# Antibody Fv replacements against an excisionase family protein

The target is an excisionase family DNA binding protein from Actinomycetes.

Target sequence: MERLLSVDDAAKVLGTTARFPRRLIAERRIRFVRVGRHVRIPESELQGFIDEGTVERLRLYPAGSG

Starting Fv, with heavy (HC) and light (LC) chains each numbered sequentially: VH: QVQLQESGAELMKPGASVKLSCKTSGYTFTNFFIEWLKQRPGHGLEWVGEIYPDDGDTKYNEKFKGRATFTADTSSNMAYMQLSSLTTEDSAIYYCAREYRGPDGGLGYWGQGTSVTVSS VL: DIVMTQSPSSLSVSAGEKVTLSCKSSQSLYSSLLGVNILAWYQQKPGQAPKLLIYGASTRYSGVPDRFTGSGSGTDFTLTISSVQAEDLAVYYCQNLYSSPLTFGAGTKLELK

Predicted complex (target, then binder):
């Protein structure tokens, strides 16, 4: 089954604050679903966004702890 | 013509709570985080946290967690910050702000600031 | 938390002089996804809210004069004012926008002789 990521999870994958995935959602630059009041991003959509951005080796996992 | 207009100065006693407001106009309120910042003389600027008005999602600087509470009223385009258990170290100017255009854009829009004074 | 260290804490110069302000972060602010360093510079004049000067480490905000230049990458950033004007009297802050908490430097106060 496809995983639905929270905005915070998507931010971790992208290596950004939540401001970036929120910007993508607000500008309709990524597909998302609403679950109640919350927004979730399908993992495949986030991966597709990353692939279209020509980013060679971003992996879908939480941003490293350092 | 994005504008953020903050509430007036507050004189408070230790132990009280204060609620500050930030009235926004000129943009779609639900599409941007509202950032809250504190500026105390000698301590520069501190990020207090943020709220996303669309769904009320919040993040707080750990230093203020449990004492700061953000809310947003999308019918009036108002963001609020409540700060409880005030001490003299909470005396500061508090700002609301919004990013310019996105995560790489910096905080392009600022309220004029609200002075909070906490004294015995 | 990313610590932002600004230097000098203050300086006093004559109008027309070139000044360079330093901002160093405890971690890299470079986003490979966005292709930029996620750092901003602000000017705060006495009695006013901060105003955005530079974003993305090197991009001038709308209306900011050409004499303001942001540069640097990774952990080392500078703001250069090529010919200081009287109206540039202010405190200048850098800010991390790479990760929360969105921390600021302590500021550099620019005074004119």
């Amino acid at each position: 089954m496809e995983r639905l990521l929270s905005v915070d999870d998507a931010a971790k994958v992208l290596g950004t604050t939540a401001r970036f995935p929120r910007r993508l959602i607000a500008e309709r630059r990524i597909r998302f679903v609403r679950v109640g009041r919350h927004v979730r991003i399908p993992e495949s959509e986030l991966q597709g966004f990353i692939d279209e951005g020509t980013v060679e080796r971003l992996r879908l996992y939480p941003a490293g702890s350092g | 013509q994005v504008q953020l207009q903050e509430s007036g100065a507050e004189l408070m006693k230790p132990g009280a709570s204060v609620k500050l407001s930030c009235k926004t106009s000129g943009y779609t309120f639900t599409n941007f985080f509202i950032e809250w910042l504190k500026q105390r003389p000698g301590h520069g600027l501190e990020w207090v946290g943020e709220i996303y008005p669309d769904d009320g999602d919040t993040k707080y600087n750990e230093k203020f967690k449990g004492r700061a509470t953000f809310t947003a009223d999308t019918s009036s385009n108002m963001a609020y910050m409540q700060l409880s258990s005030l001490t003299t170290e909470d005396s500061a100017i508090y700002y609301c702000a919004r990013e310019y255009r996105g995560p790489d854009g910096g905080l392009g829009y600022w309220g004029q600031g609200t002075s909070v004074t906490v004294s015995s | 938390d990313i610590v932002m260290t600004q230097s000098p804490s203050s300086l006093s110069v004559s109008a027309g002089e070139k000044v360079t302000l330093s901002c160093k972060s405890s971690q890299s602010l470079y986003s490979s996804l966005l292709g930029v360093n996620i750092l901003a510079w602000y000017q705060q004049k006495p009695g006013q809210a901060p105003k955005l000067l530079i974003y993305g480490a090197s991009t001038r905000y709308s209306g900011v004069p050409d004499r303001f230049t942001g540069s640097g990458s990774g952990t080392d950033f500078t703001l250069t004012i090529s010919s200081v004007q009287a109206e540039d009297l202010a405190v200048y802050y850098c800010q991390n926008l790479y990760s929360s908490p969105l921390t600021f430097g302590a500021g550099t106060k620019l005074e004119l002789k």

Every structure and binding effect described here is computed rather than measured.

## Design 1

HC Tyr52Phe, Asp54Glu and Asp55Glu are combined with LC Ser99Val. HC Tyr52 rests against target Arg22, while HC Asp54 and Asp55 form salt bridges with target Arg34 and Arg22, respectively, and backbone hydrogen bonds to target Arg37. LC Ser99 grazes target Thr17.

The combination is likely a major setback. No reliable pose emerges, but the longer acids may misplace their charges.

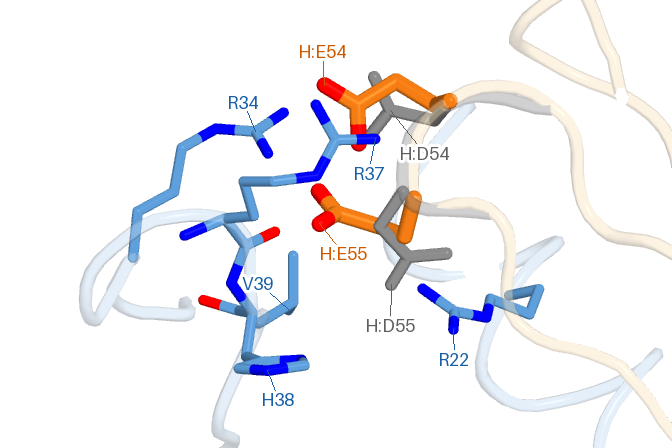
HC Asp55Glu and Asp54Glu are overlaid on the earlier pose, with old side chains gray, new ones orange and target residues, including Arg22, Arg34 and Arg37, blue. Each close-up shows one of several predicted models, with close polar atoms joined by dashes; the description keeps to bonds found in a majority of the models.

## Design 2

HC Asp54His replaces the acid that pairs with target Arg34 and makes a backbone hydrogen bond to target Arg37.

In the calculation, this replacement appears to compromise binding severely. The histidine's contacts are uncertain, but losing the negative charge opposite an arginine is a plausible cause.

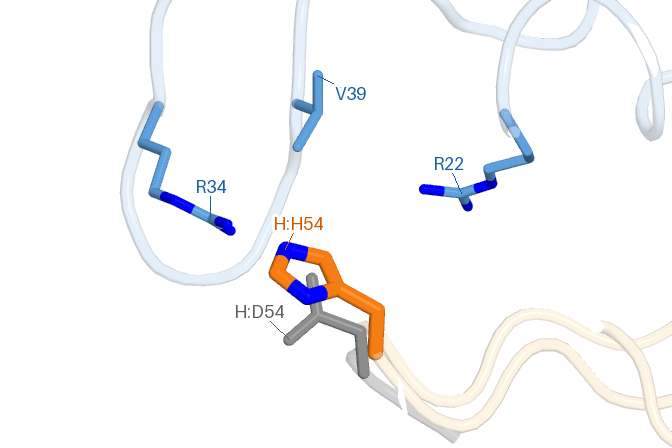
HC Asp54His is overlaid on the earlier pose near target Arg22, Arg34 and Val39.

## Design 3

HC Arg101His changes a CDR-H3 residue that only brushes target Arg23.

The resulting Fv is predicted to bind about as tightly as the current lead, still the starting design, and is not kept. The histidine finds no consistent partner. HC Gly102 loses its backbone hydrogen bond to target Arg19, and HC Pro103 its packing against target Arg19 and Arg23, suggesting that these contacts are dispensable.

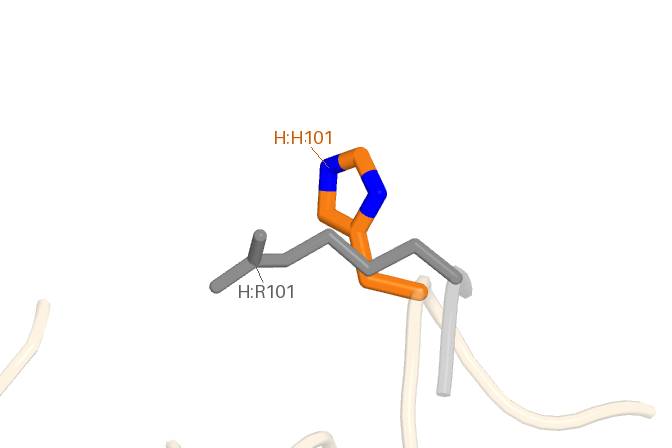
HC Arg101His is shown with no target residue close enough to draw.

## Design 4

LC Ser99His alters a CDR-L3 serine in marginal contact with target Thr17.

When it is introduced, the modelled complex is weaker. The binder cannot be placed with confidence, so contacts offer no explanation, though a ring may be too bulky here.

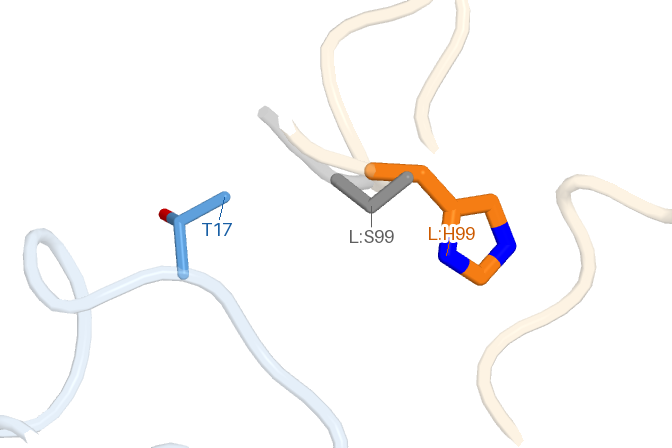
LC Ser99His is overlaid on the earlier pose beside target Thr17.

## Design 5

HC Asn31Ser, Gly56Leu and Pro103Ser come together. HC Asn31 touches target Ala26 and makes a backbone hydrogen bond to target Arg23, and HC Gly56 skims target Arg37. HC Pro103 lies against target Arg19, Phe20 and Arg23, with a backbone hydrogen bond to the first.

Were the binder to take on these replacements, the expected result would be a loss of binding. The pose is unresolved. Replacing glycine and proline changes backbone preferences, so either loop could be reshaped.

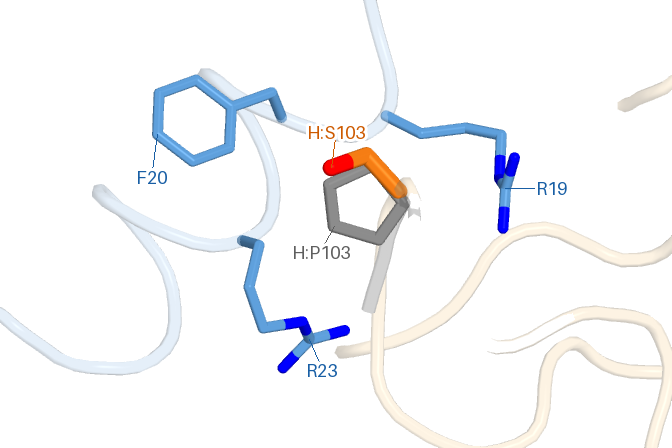
HC Pro103Ser is overlaid on the earlier pose near target Arg19, Phe20 and Arg23.

## Design 6

This design carries HC Phe33Tyr, Asp55Glu, Asp57Thr and Arg101Phe. HC Phe33 sits against target Ala18, Arg19 and Arg22. HC Asp55 and Asp57 pair with target Arg22, the latter also lying near the like-charged target Asp8. HC Arg101 grazes target Arg23.

The prediction is that this set greatly weakens binding. No dependable structure results; disturbed charge pairing around target Arg22 is one possible cause.

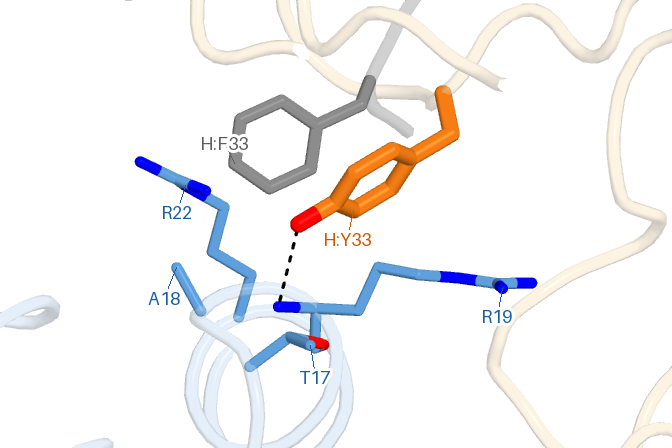
HC Phe33Tyr is shown with target Thr17, Ala18, Arg19 and Arg22.

## Design 7

HC Tyr52Phe, Asp54Gly and Pro103Ile accompany LC Leu33His. HC Tyr52 contacts target Arg22, HC Asp54 engages target Arg34 and Arg37, and HC Pro103 meets target Arg19, Phe20 and Arg23. LC Leu33 nestles against target Leu14 and Phe20.

These replacements are likely a large setback. The new contacts are unknown, but removing an acid and putting a polar ring against a hydrophobic patch could both contribute.

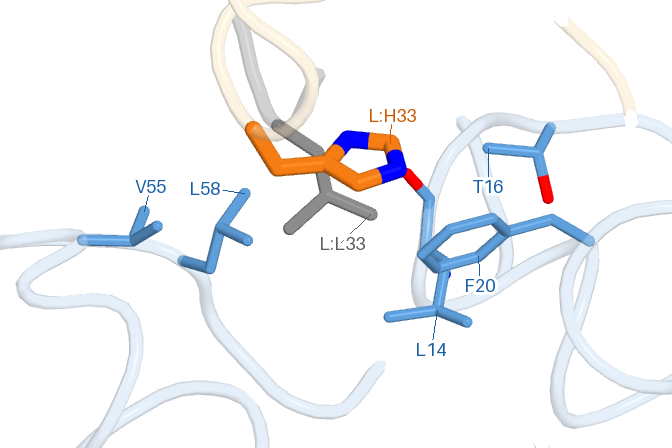
LC Leu33His is overlaid on the earlier pose near target Leu14, Phe20, Val55 and Leu58.

## Design 8

HC Glu99Tyr replaces the CDR-H3 acid that forms salt bridges with target Arg19 and Arg23.

As modelled, it appears to compromise binding badly. No trustworthy pose is found. Tyrosine is neutral and bulkier, and probably leaves these arginines short of a countercharge.

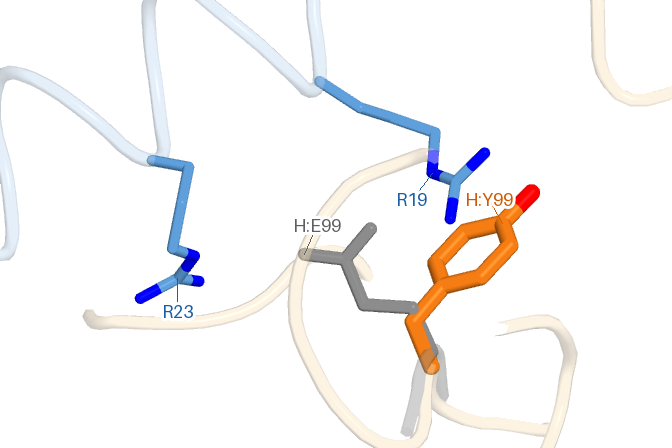
HC Glu99Tyr is overlaid on the earlier pose beside target Arg19 and Arg23.

## Design 9

HC Pro103Glu exchanges the ring resting against target Arg19, Phe20 and Arg23 for an acid.

The resulting Fv is predicted to be a far looser binder than the current lead, with no settled placement. Nearby arginines do not guarantee that an acid fits: proline's rigidity or its nonpolar contact with target Phe20 may matter more.

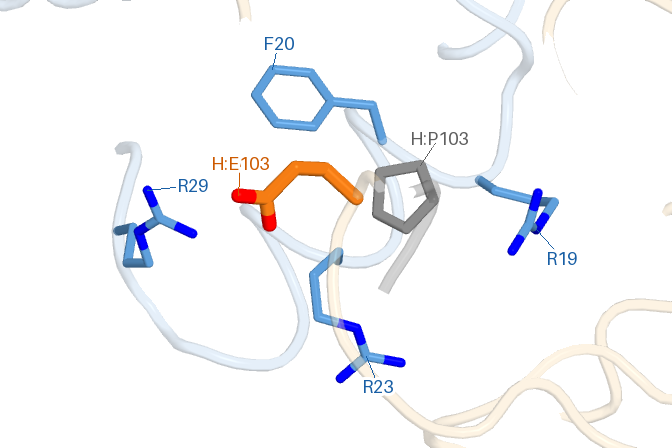
HC Pro103Glu is overlaid on the earlier pose near target Arg19, Phe20, Arg23 and Arg29.

## Design 10

HC Asp55Glu joins HC Gly102Leu and Pro103Lys. The aspartate pairs with target Arg22. The glycine and proline make backbone hydrogen bonds to target Arg19, and the proline also leans on target Arg19, Phe20 and Arg23.

When these are introduced, the computed complex is much weaker. Its geometry is uncertain, but lysine among arginines could be repulsive, and every design lacking HC Pro103 so far fares worse.

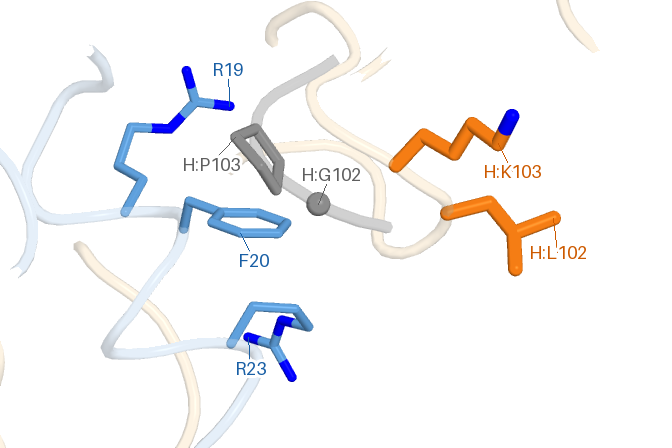
HC Pro103Lys and Gly102Leu are overlaid on the earlier pose near target Arg19, Phe20 and Arg23.

## Design 11

HC Gly102Asn adds a side chain where glycine makes a backbone hydrogen bond to target Arg19.

Were the binder to adopt it, the predicted result would be improved binding, and this design becomes the current lead. The asparagine hydrogen bonds to the backbone of target Tyr61. HC Gly105 gains a backbone hydrogen bond to target Arg19, while HC Pro103 lets go of target Arg19 and Arg23. The benefit may come from the new anchor or from the rearranged loop.

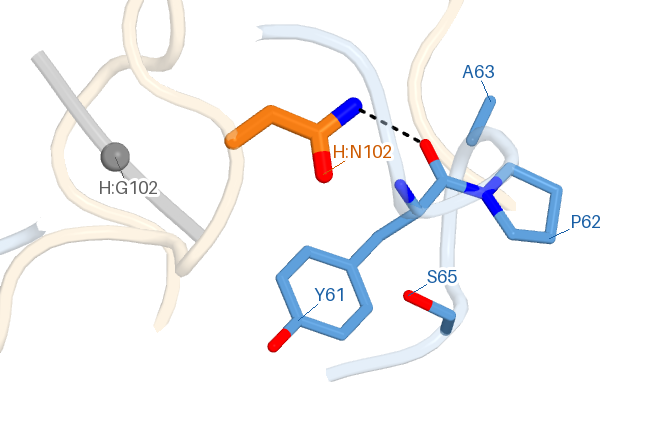
HC Gly102Asn is shown near target Tyr61, Pro62 and Ala63, with the old binder overlaid on the new pose.

## Design 12

HC Phe32Trp enlarges a CDR-H1 ring lying against target Arg23.

The expectation is that it weakens binding, so the current lead stands. Tryptophan keeps that contact, but HC Glu99 loses its salt bridge to the same arginine. Backbone hydrogen bonding to target Arg19 passes from HC Gly105 to HC Pro103 and LC Leu97. The lost charge pair may outweigh those gains in this setting.

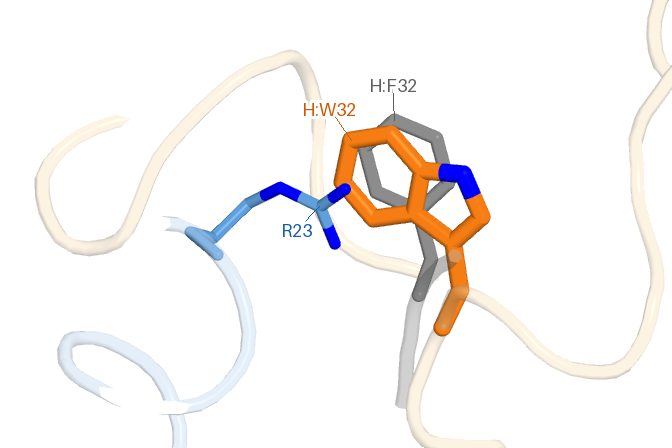
HC Phe32Trp is shown beside target Arg23.

## Design 13

HC Phe32Trp returns with HC Lys59Arg and Asn102Ala. In the current lead, the phenylalanine touches target Arg23, the lysine pairs with target Asp8, and the asparagine bonds to the backbone of target Tyr61.

The trio is likely an improvement and is carried forward. The pose shifts: HC Trp32 and Arg59 keep their predecessors' partners, HC Ala102 settles against target Arg19 and Arg23, and HC Asp57 no longer lies close to target Asp8. The salt bridge loss and hydrogen bond exchange of design 12 recur.

Since tryptophan alone is unfavorable, the gain probably depends on one or both of its companions, perhaps through snug packing and less repulsion between acids.

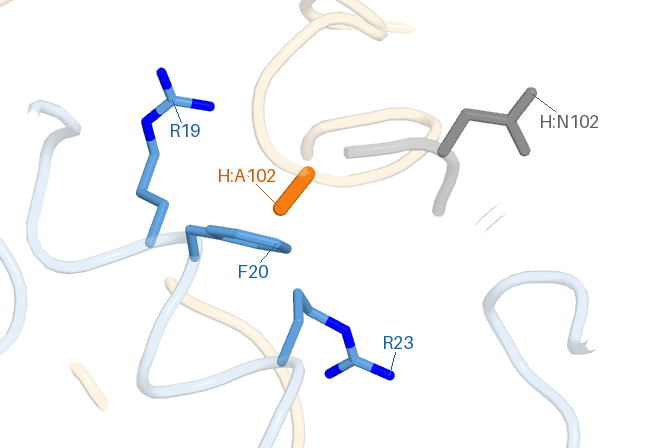
HC Asn102Ala is shown near target Arg19, Phe20 and Arg23, with the old binder overlaid on the new pose.

## Design 14

HC Ala102Phe is combined with LC Gly35Phe and Leu97Phe. The alanine contacts target Arg19 and Arg23, and the glycine just reaches target Val55. The leucine rests against target Arg19 and makes a backbone hydrogen bond to it.

In the calculation, the set appears to compromise binding, and it is dropped. HC Phe102 meets target Phe20, Arg23, Leu24 and Leu58. LC Phe35 touches target Glu56 and makes a backbone hydrogen bond to target Arg59, while LC Phe97 retains the leucine's contacts. The added contacts do not explain the loss, though fitting such large rings may strain the loops.

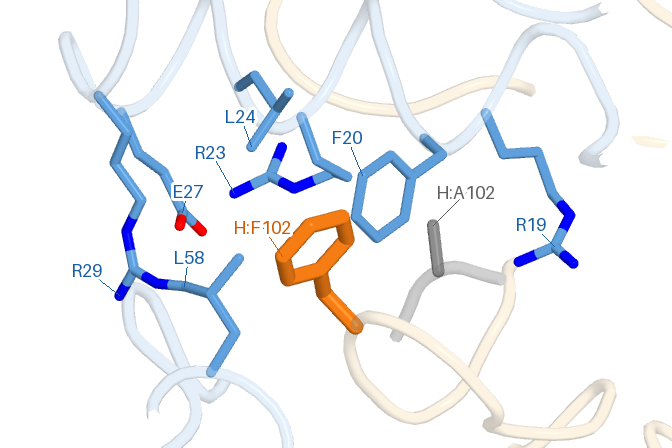
HC Ala102Phe is shown among target Arg19, Phe20, Arg23, Leu24 and Leu58.

## Design 15

HC Phe33Met, Tyr52Gln and Glu99Asp accompany LC Leu102Asp. HC Phe33 contacts target Ala18, Arg19 and Arg22, and HC Tyr52 touches target Arg22. HC Glu99 lies along target Arg19 in a salt bridge, and LC Leu102 brushes target Thr17 and Arg19.

The resulting Fv is predicted to bind more tightly than the current lead and replaces it. HC Met33 contacts target Arg19 and Arg22, and HC Gln52 stays against the latter. Target Arg19 pairs with HC Asp99, gains salt bridges from LC Asp102 and HC Glu35, and now packs against HC Glu35 and Glu50. It loses the backbone hydrogen bonds from HC Pro103 and LC Leu97.

An acidic pocket around this arginine plausibly explains the gain, although no replacement is tested separately.

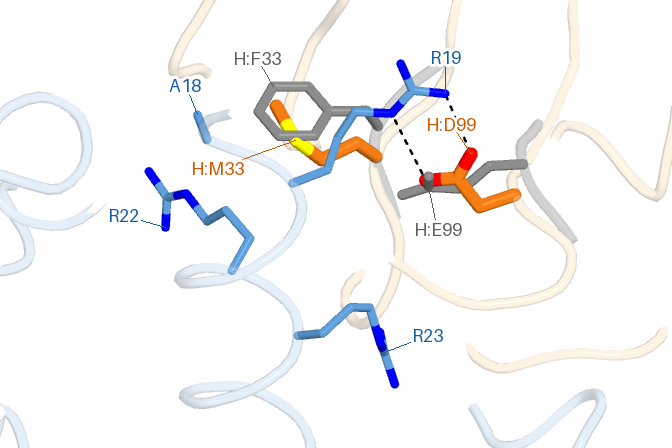
HC Phe33Met and Glu99Asp are shown with target Ala18, Arg19, Arg22 and Arg23.

## The overall lead

Design 15 is best overall, with far better predicted binding than the start and a moderately confident interface. Relative to the start, it carries HC Phe32Trp, Phe33Met, Tyr52Gln, Lys59Arg, Glu99Asp and Gly102Ala, plus LC Leu102Asp.

Final sequence: VH: QVQLQESGAELMKPGASVKLSCKTSGYTFTNWMIEWLKQRPGHGLEWVGEIQPDDGDTRYNEKFKGRATFTADTSSNMAYMQLSSLTTEDSAIYYCARDYRAPDGGLGYWGQGTSVTVSS VL: DIVMTQSPSSLSVSAGEKVTLSCKSSQSLYSSLLGVNILAWYQQKPGQAPKLLIYGASTRYSGVPDRFTGSGSGTDFTLTISSVQAEDLAVYYCQNLYSSPDTFGAGTKLELK

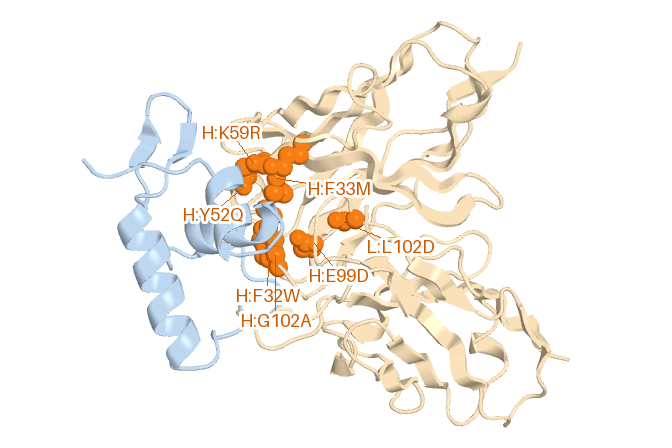
The whole final complex shows the target in pale blue and the binder in pale orange, with side chains that differ from the start as orange spheres.

## What this target wants

The predictions favor well-placed acids facing the target's arginines. HC Glu35, Glu50 and Asp99 join LC Asp102 around target Arg19, HC Asp55 and Asp57 meet target Arg22, and HC Asp54 meets target Arg34. HC Arg59 supplies a positive partner for target Asp8.

They also favor nonpolar packing: HC Trp32, Met33 and the small Ala102 against those arginines or target Arg23, HC Pro103 and LC Leu34 against target Phe20, and LC Leu33 against target Leu14 and Ile50.

Single replacements argue against trading the acids at HC 54 or 99 for rings, putting glutamate at HC 103, or placing histidine at LC 99. Combined replacements more tentatively discourage lengthening HC Asp55 or loading the loops with phenylalanines. HC Trp32 is favored only alongside other changes, so it should not be copied in isolation.